A binder for this site has to grip a β-sheet surface where exposed aromatic rings lie among charged and polar groups. It must cover those rings without stranding the hydrogen-bonding groups beside them. The target was a Lactococcin 972 family bacteriocin from Streptomyces, possibly just one domain of it, and the binder was a 72-residue miniprotein. All structures and binding effects described here were computed, and none was measured.

Target sequence: MQIKRSIKLSIAAGALVAGMATPALATTIGVGGGTWDYGVSSSTVRSNYFHQTRCHGSSVEGQYYDSSGNVAANDWARASANAASFGNQAWWRNTC

Starting binder: SRFNLEGPDEDGLVDLDGGREQAAAIAERHPELREIVEELMEEQAEAEARGDMRRANKIQWFIVKLAKRYAA

Co-folded model of the target and the binder:
Amino acid sequence: MQIKRSIKLSIAAGALVAGMATPALATTIGVGGGTWDYGVSSSTVRSNYFHQTRCHGSSVEGQYYDSSGNVAANDWARASANAASFGNQAWWRNTC
Amino acid sequence: SRFNLEGPDEDGLVDLDGGREQAAAIAERHPELREIVEELMEEQAEAEARGDMRRANKIQWFIVKLAKRYAA
């Protein structure tokens, strides 16, 4: 049973192991000095990133690419797209 | 770089469903894509080795985007 440090690790098959029961997962972690909330819910891939002190951004790839663009400090950067059958990705940055 | 990469310029990435591995599988079925993806994966590994994670992440996105066009 391998659980990596969840820095940014794709867990191929999984962790949710045969369960995969709930791909509609929401993960919230601290990265880059901010808070990153991302996941696939229903048929939507999303990525939200908040940074109190830096210009920042968030983006996703699903059926199409979506980006928050540059977001000022102390606001949420939000991106979402319809989920694809594969290749769903979420992204964050704390620079502009 | 020999590829003009549009797309994310991001510090961190999570691959929510193993899309890179799926992209590699698709590339095996399409000779014209296979060479491109192999080259991109090599460049990605080099970027990772030098700590250029923004470049590595752009390449990841591009590989997946190319594969999606062939899987449709």

In the starting model, a short binder strand paired with the target's backbone at A90 and W92, while the binder's third helix lay across the target's E61, F86 and W91. Each candidate was compared with the incumbent, the best design up to that point.

## Candidate 1: P8V

The binder's P8, in the loop before the pairing strand, rested against the target's Y65 and W91. With P8V, the modelled interaction was essentially unchanged. Valine reached the same rings, suggesting that one small hydrophobic residue could stand in for another.

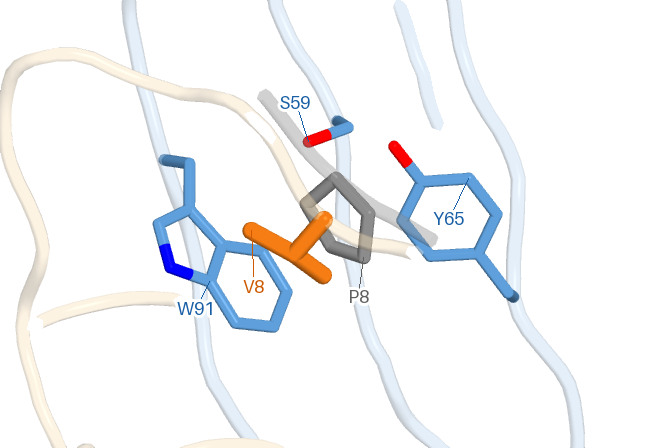
P8V beside the target's S59, Y65 and W91, with the old side chain gray, the new one orange and target residues blue. Only one of the repeated predictions is pictured each time, with dashes for its possible hydrogen bonds; the description keeps to bonds found in a majority of the models.

## Candidate 2: P8I

P8I put a larger branched side chain where proline met the target's Y65 and W91. The calculation showed no preference. Isoleucine made no consistent contact with the target, so proline's packing had probably contributed little.

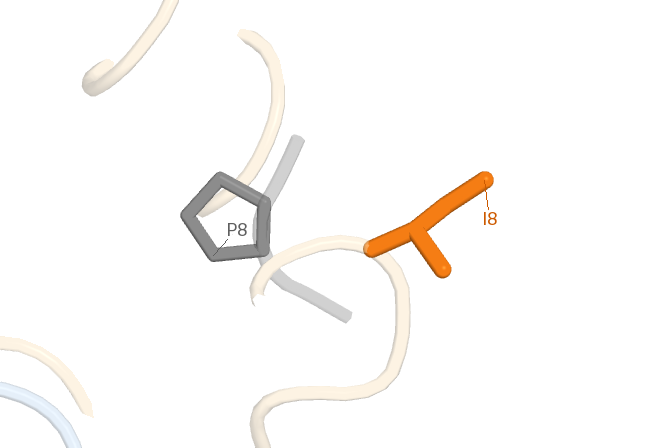
P8I, with the old binder overlaid on the new pose and no target residue near enough to draw.

## Candidate 3: D11E

On the binder's strand, D11 paired with the target's W92, lay against W92 and R93, and hydrogen-bonded to the backbone of N94. D11E, which added a methylene, was computed to be neutral. Glutamate kept the pairing and packing but lost the N94 bond, at no apparent cost in this setting.

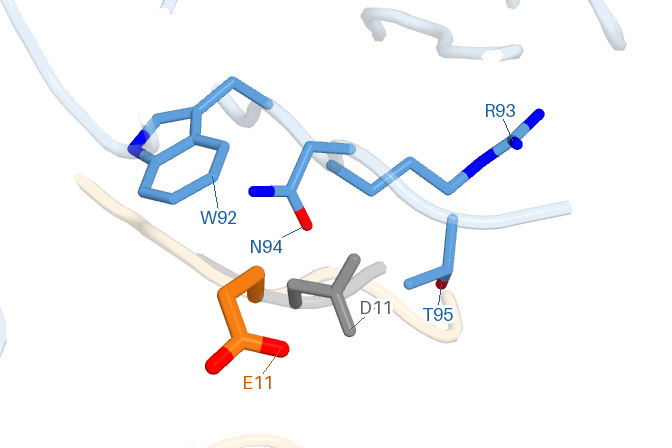
D11E with the target's W92, R93, N94 and T95.

## Candidate 4: W61K

W61K replaced a tryptophan on the binder's third helix that touched the target's W91 and hydrogen-bonded to its E61. Predicted binding stayed about level. Lysine still touched W91 but made no salt bridge to E61. The large ring appeared dispensable.

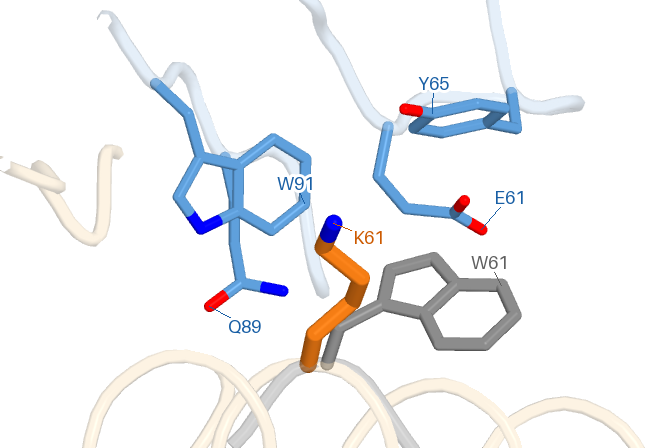
W61K among the target's E61, Y65, Q89 and W91.

## Candidate 5: V14I

The binder's V14 paired with the target's A90 and nestled against W36, Y38 and A90. V14I was neither favored nor disfavored. Isoleucine kept all these partners, as might be expected of another β-branched residue well suited to strands.

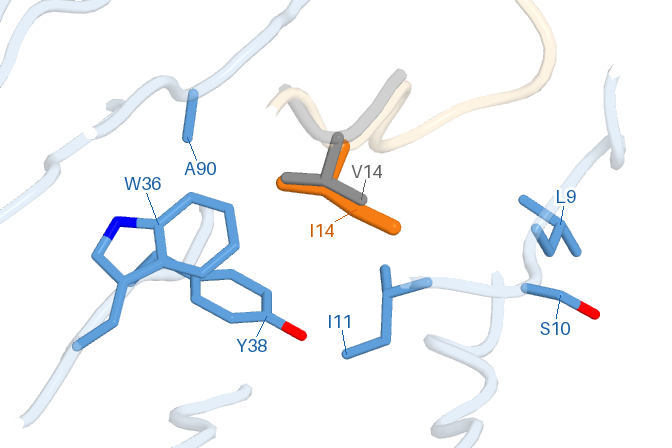
V14I near the target's W36, Y38 and A90.

## Candidate 6: L13E

L13E put a charge on the binder's strand where leucine leaned on the target's W91. The modelled interaction held roughly steady. The binder shifted, and glutamate formed a salt bridge with the target's K8 while still touching W91. The cost of taking a carboxylate out of water may have offset the new ion pair.

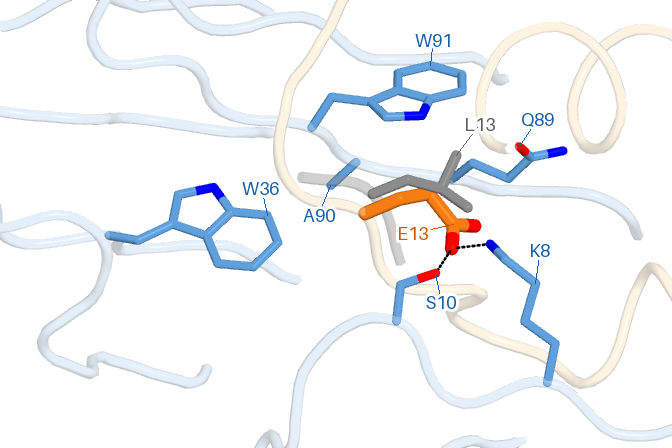
L13E with the target's K8, Q89, A90 and W91.

## Candidate 7: Q22V

Q22, in the binder's first helix, lay against the target's F86. Q22V made no appreciable difference to the calculation. Valine touched the same ring, so glutamine's amide seemed unimportant. The starting design remained the incumbent.

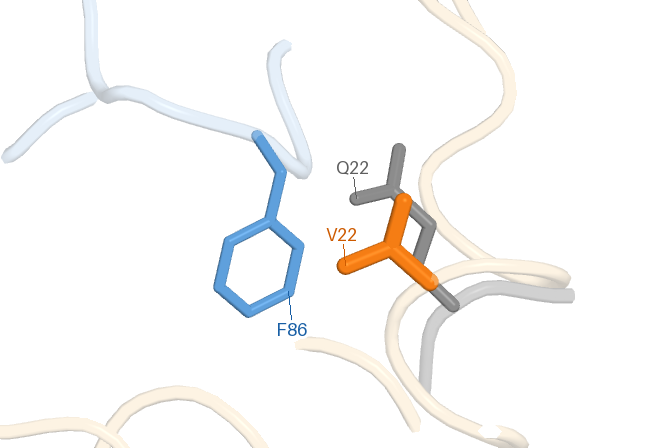
Q22V next to the target's F86.

## Candidate 8: E10W

The binder's loop residue E10 formed a salt bridge with the target's R93, hydrogen-bonded to S59 and lay against W91. E10W was predicted to stabilize the complex and became the incumbent.

Tryptophan gave up those polar bonds and settled against the target's S59, Y65 and W91. Exposed salt bridges compete with water and are often worth little, so covering this partly aromatic patch with a broad ring was plausibly the better trade.

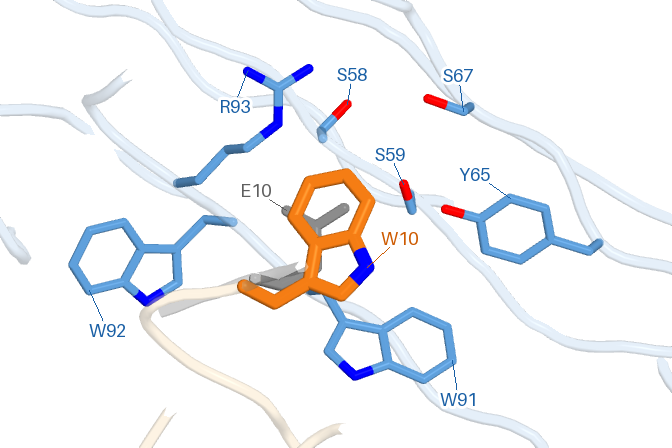
E10W among the target's S59, Y65, W91 and R93.

## Candidate 9: P8E

With W10 in place, the binder's P8 only grazed the target's Y65. P8E was favored by the calculation and was carried forward alongside E10W.

The glutamate hydrogen-bonded to the target's Y65 and S67 and formed a salt bridge with R93, while the binder's W10 gained a hydrogen bond to Y65 and contact with G57. A carboxylate could apparently use polar partners that proline, valine and isoleucine could not, though the latter two were tried only before W10 arrived.

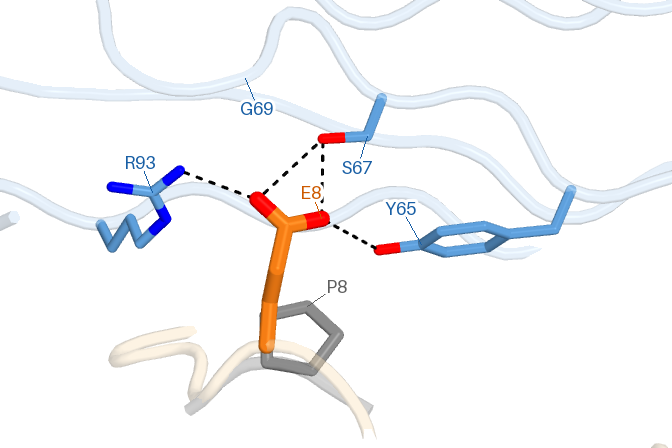
P8E with the target's Y65, S67, G69 and R93.

## Candidate 10: D11E

D11E was tried again on the new incumbent, where aspartate still paired with the target's W92 and bonded to the N94 backbone. This time the modelled interaction got weaker. The N94 bond disappeared as before, but so did a hydrogen bond from the binder's R54 to the target's T95. The remodelled loop may have left less tolerance for a longer side chain.

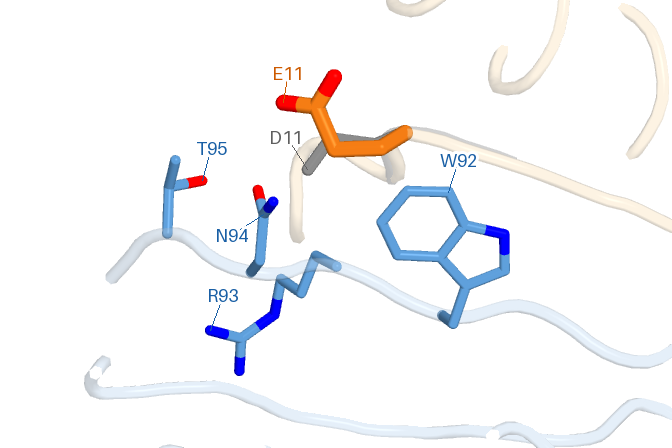
D11E in the updated binder, with the target's W92, R93, N94 and T95.

## Candidate 11: D11F

D11F put a phenyl ring in place of the same aspartate, beside the target's W92, R93 and N94. It was strongly disfavored by the calculation. Phenylalanine kept the strand pairing and touched W92, N94 and T95, but the N94 hydrogen bond was lost, along with those from the binder's R54 to T95 and W10 to Y65. Extra packing seemed a poor replacement for this polar network.

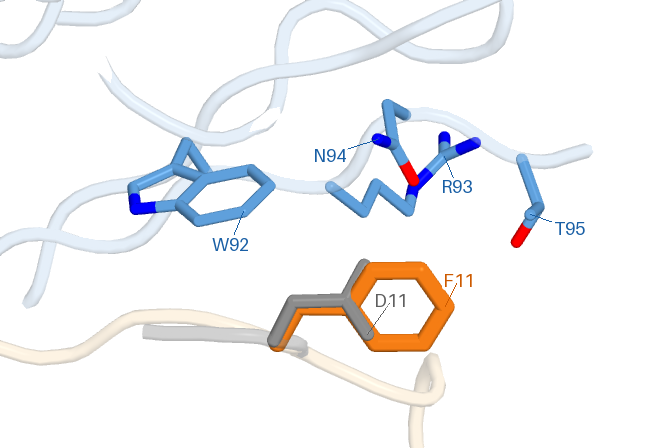
D11F near the target's W92, R93, N94 and T95, with the old binder overlaid on the new pose.

## Candidate 12: W10E

The binder's W10 now covered the target's G57 to S59 and W91 to R93 and hydrogen-bonded to Y65. W10E, which restored the original residue while keeping E8, was predicted to destabilize the complex severely.

The pose shifted, taking position 10 toward the target's W92 and N94, and the binder's E8 lost its bonds to Y65, S67 and R93. Tryptophan probably anchored the loop so that E8 could reach them. Repulsion within a run of acids from positions 8 to 11 may also have contributed.

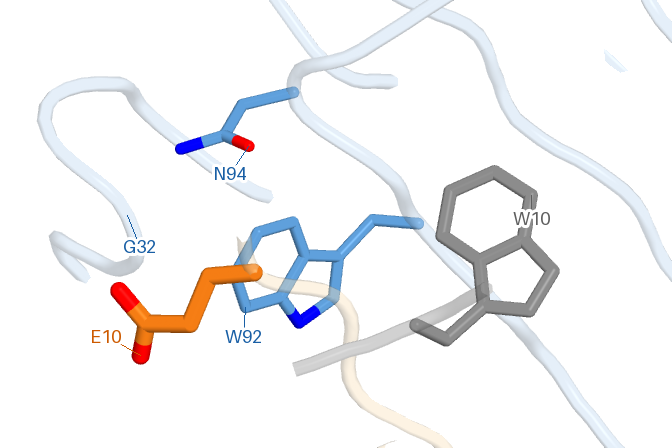
W10E with the target's G32, W92 and N94, and the old binder overlaid on the new pose.

## Candidate 13: L16Y

Just beyond the binder's strand, L16 fitted among the target's Y38, V40, N88 and Q89 and paired with the N88 backbone. L16Y was computed to be highly unfavorable. Tyrosine added a hydrogen bond to the target's G39 backbone but lost Q89, and the binder's D17 and I26 lost packing against N88 and F86, respectively. The ring was likely too bulky, nudging its neighbors out of place.

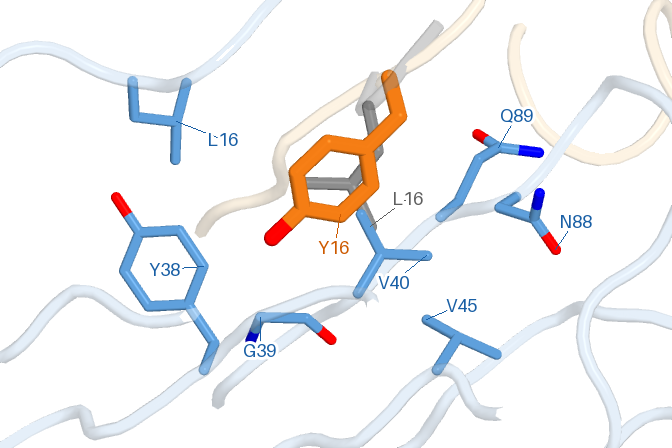
L16Y among the target's Y38, G39, V40, N88 and Q89.

## Candidate 14: D9L

D9L changed a binder loop residue that merely brushed the target's R93. The predicted effect was negligible, and the incumbent stayed. Leucine was equally peripheral, although the binder's W10 moved from the target's G57, S58 and W92 toward Y65 and gained a hydrogen bond to S59.

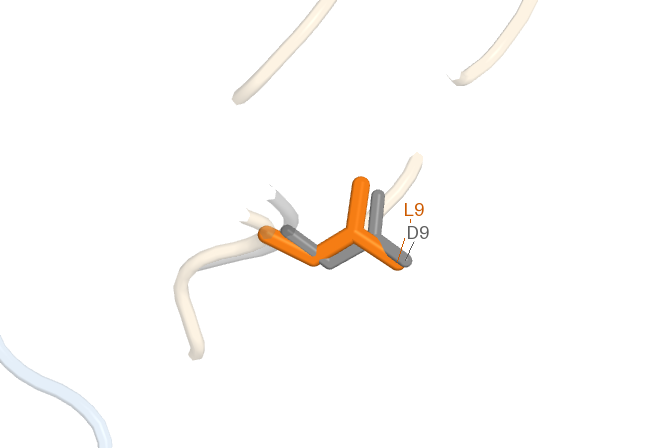
D9L, with the old binder overlaid on the new pose and no target residue within drawing range.

## Candidate 15: D9Q

D9Q offered a neutral amide at the same marginal contact with the target's R93. The calculation disfavored it. Glutamine hardly met the target, and the binder's W10 rearranged much as it had with leucine. The contacts did not explain why the two substitutions fared differently.

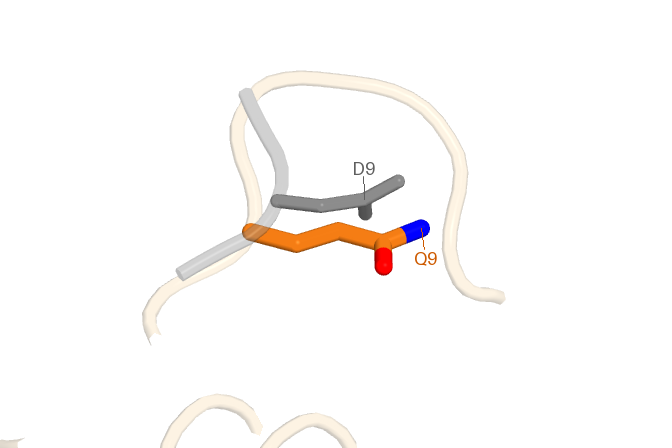
D9Q, with no target residue close enough to show.

## Candidate 16: D17Y

The binder's D17 touched the target's F86 and hydrogen-bonded to the G87 and N88 backbone and the N88 side chain. With D17Y, the modelled interaction got much weaker. Tyrosine abandoned that loop for the target's P23, L25 and V40. A compact carboxylate can accept several hydrogen bonds at close range, a role the ring presumably could not fill.

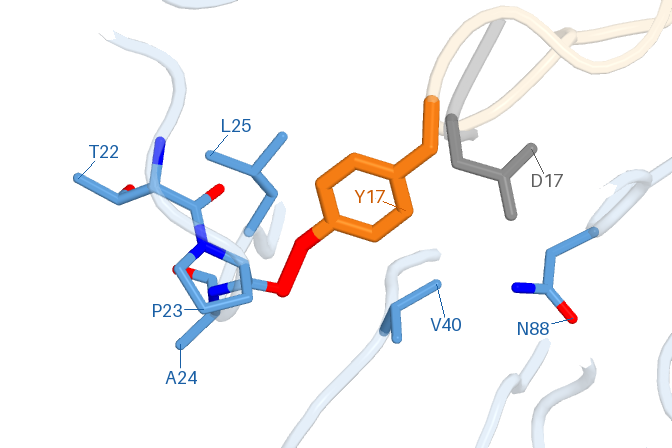
D17Y near the target's P23, L25, V40 and N88, with the old binder overlaid on the new pose.

## Candidate 17: G12E

G12E added a side chain where the binder's strand met the target's W92 through backbone bonds alone. A large destabilization was predicted. The pairing survived, and glutamate touched the target's W36 and W92 and hydrogen-bonded to the latter, but the binder's W10 lost its bond to Y65. Crowding a charge against two tryptophans probably cost more than the new contacts returned.

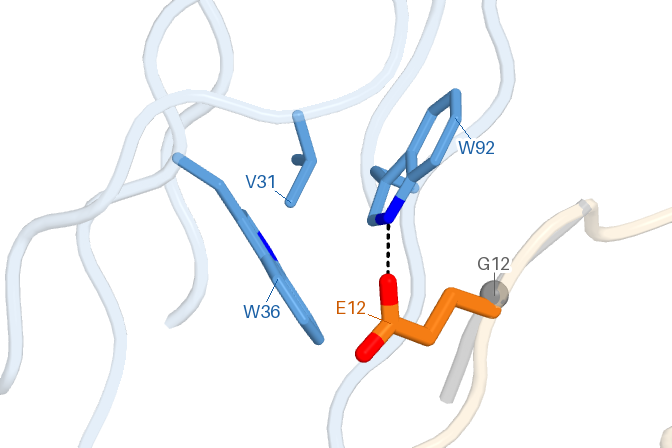
G12E with the target's V31, W36 and W92.

## Candidate 18: W61L

W61L put a smaller hydrophobic residue where the binder's W61 lay against the target's E61 and W91 and hydrogen-bonded to E61. It was strongly favored by the calculation and became the incumbent.

Leucine lost the hydrogen bond but touched the target's E61, Y65 and W91. Elsewhere, the binder's D15 gained a hydrogen bond to the target's Q89, and D17 closed against G87. Less bulk may have let the binder seat more snugly. Lysine, tried on the starting design, had also removed the ring without a gain, so leucine's compact, nonpolar shape or the remodelled loop probably mattered too.

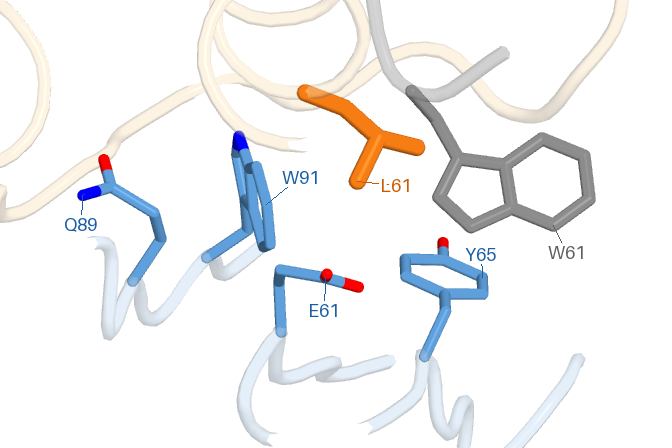
W61L among the target's E61, Y65, Q89 and W91.

## What the target wants

The best design combined P8E+E10W+W61L. It was strongly favored over the start, and its interface was predicted with confidence.

Final binder: SRFNLEGEDWDGLVDLDGGREQAAAIAERHPELREIVEELMEEQAEAEARGDMRRANKIQLFIVKLAKRYAA

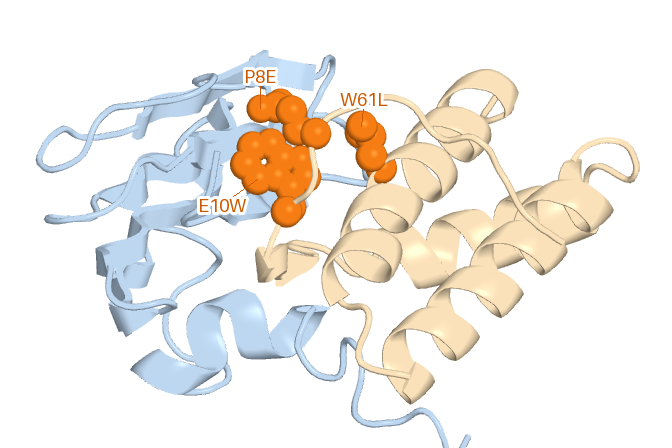
The final complex, with the target pale blue, the binder pale orange and the side chains that differ from the start as orange spheres.

The predictions favor a binder strand paired with the target's A90 and W92, with glycine at binder position 12 and valine or isoleucine at 14. Ahead of it, they favor tryptophan at 10 to cover the patch around the target's S59 and W91, glutamate at 8 to meet Y65, S67 and R93, and a short aspartate at 11 to reach the N94 backbone.

Beyond the strand, they favor leucine at binder position 16 against the target's Y38 and V40, and aspartate at 17 to hold G87 and N88. On the helix, leucine at 61 suits the target's Y65 and W91. The binder's K68 bridged to the target's E61, and I26, A67 and A71 flanked F86, but these positions were never varied. Binder positions 13 and 22 tolerated the substitutions tried, while 9 gave mixed results.

The calculations argue against aromatic rings at binder positions 11, 16 and 17, glutamate at 12, and giving up W10 once E8 is present. On this surface, a large ring was predicted to help where it had a broad patch to cover, and to hurt where a smaller residue already fitted closely.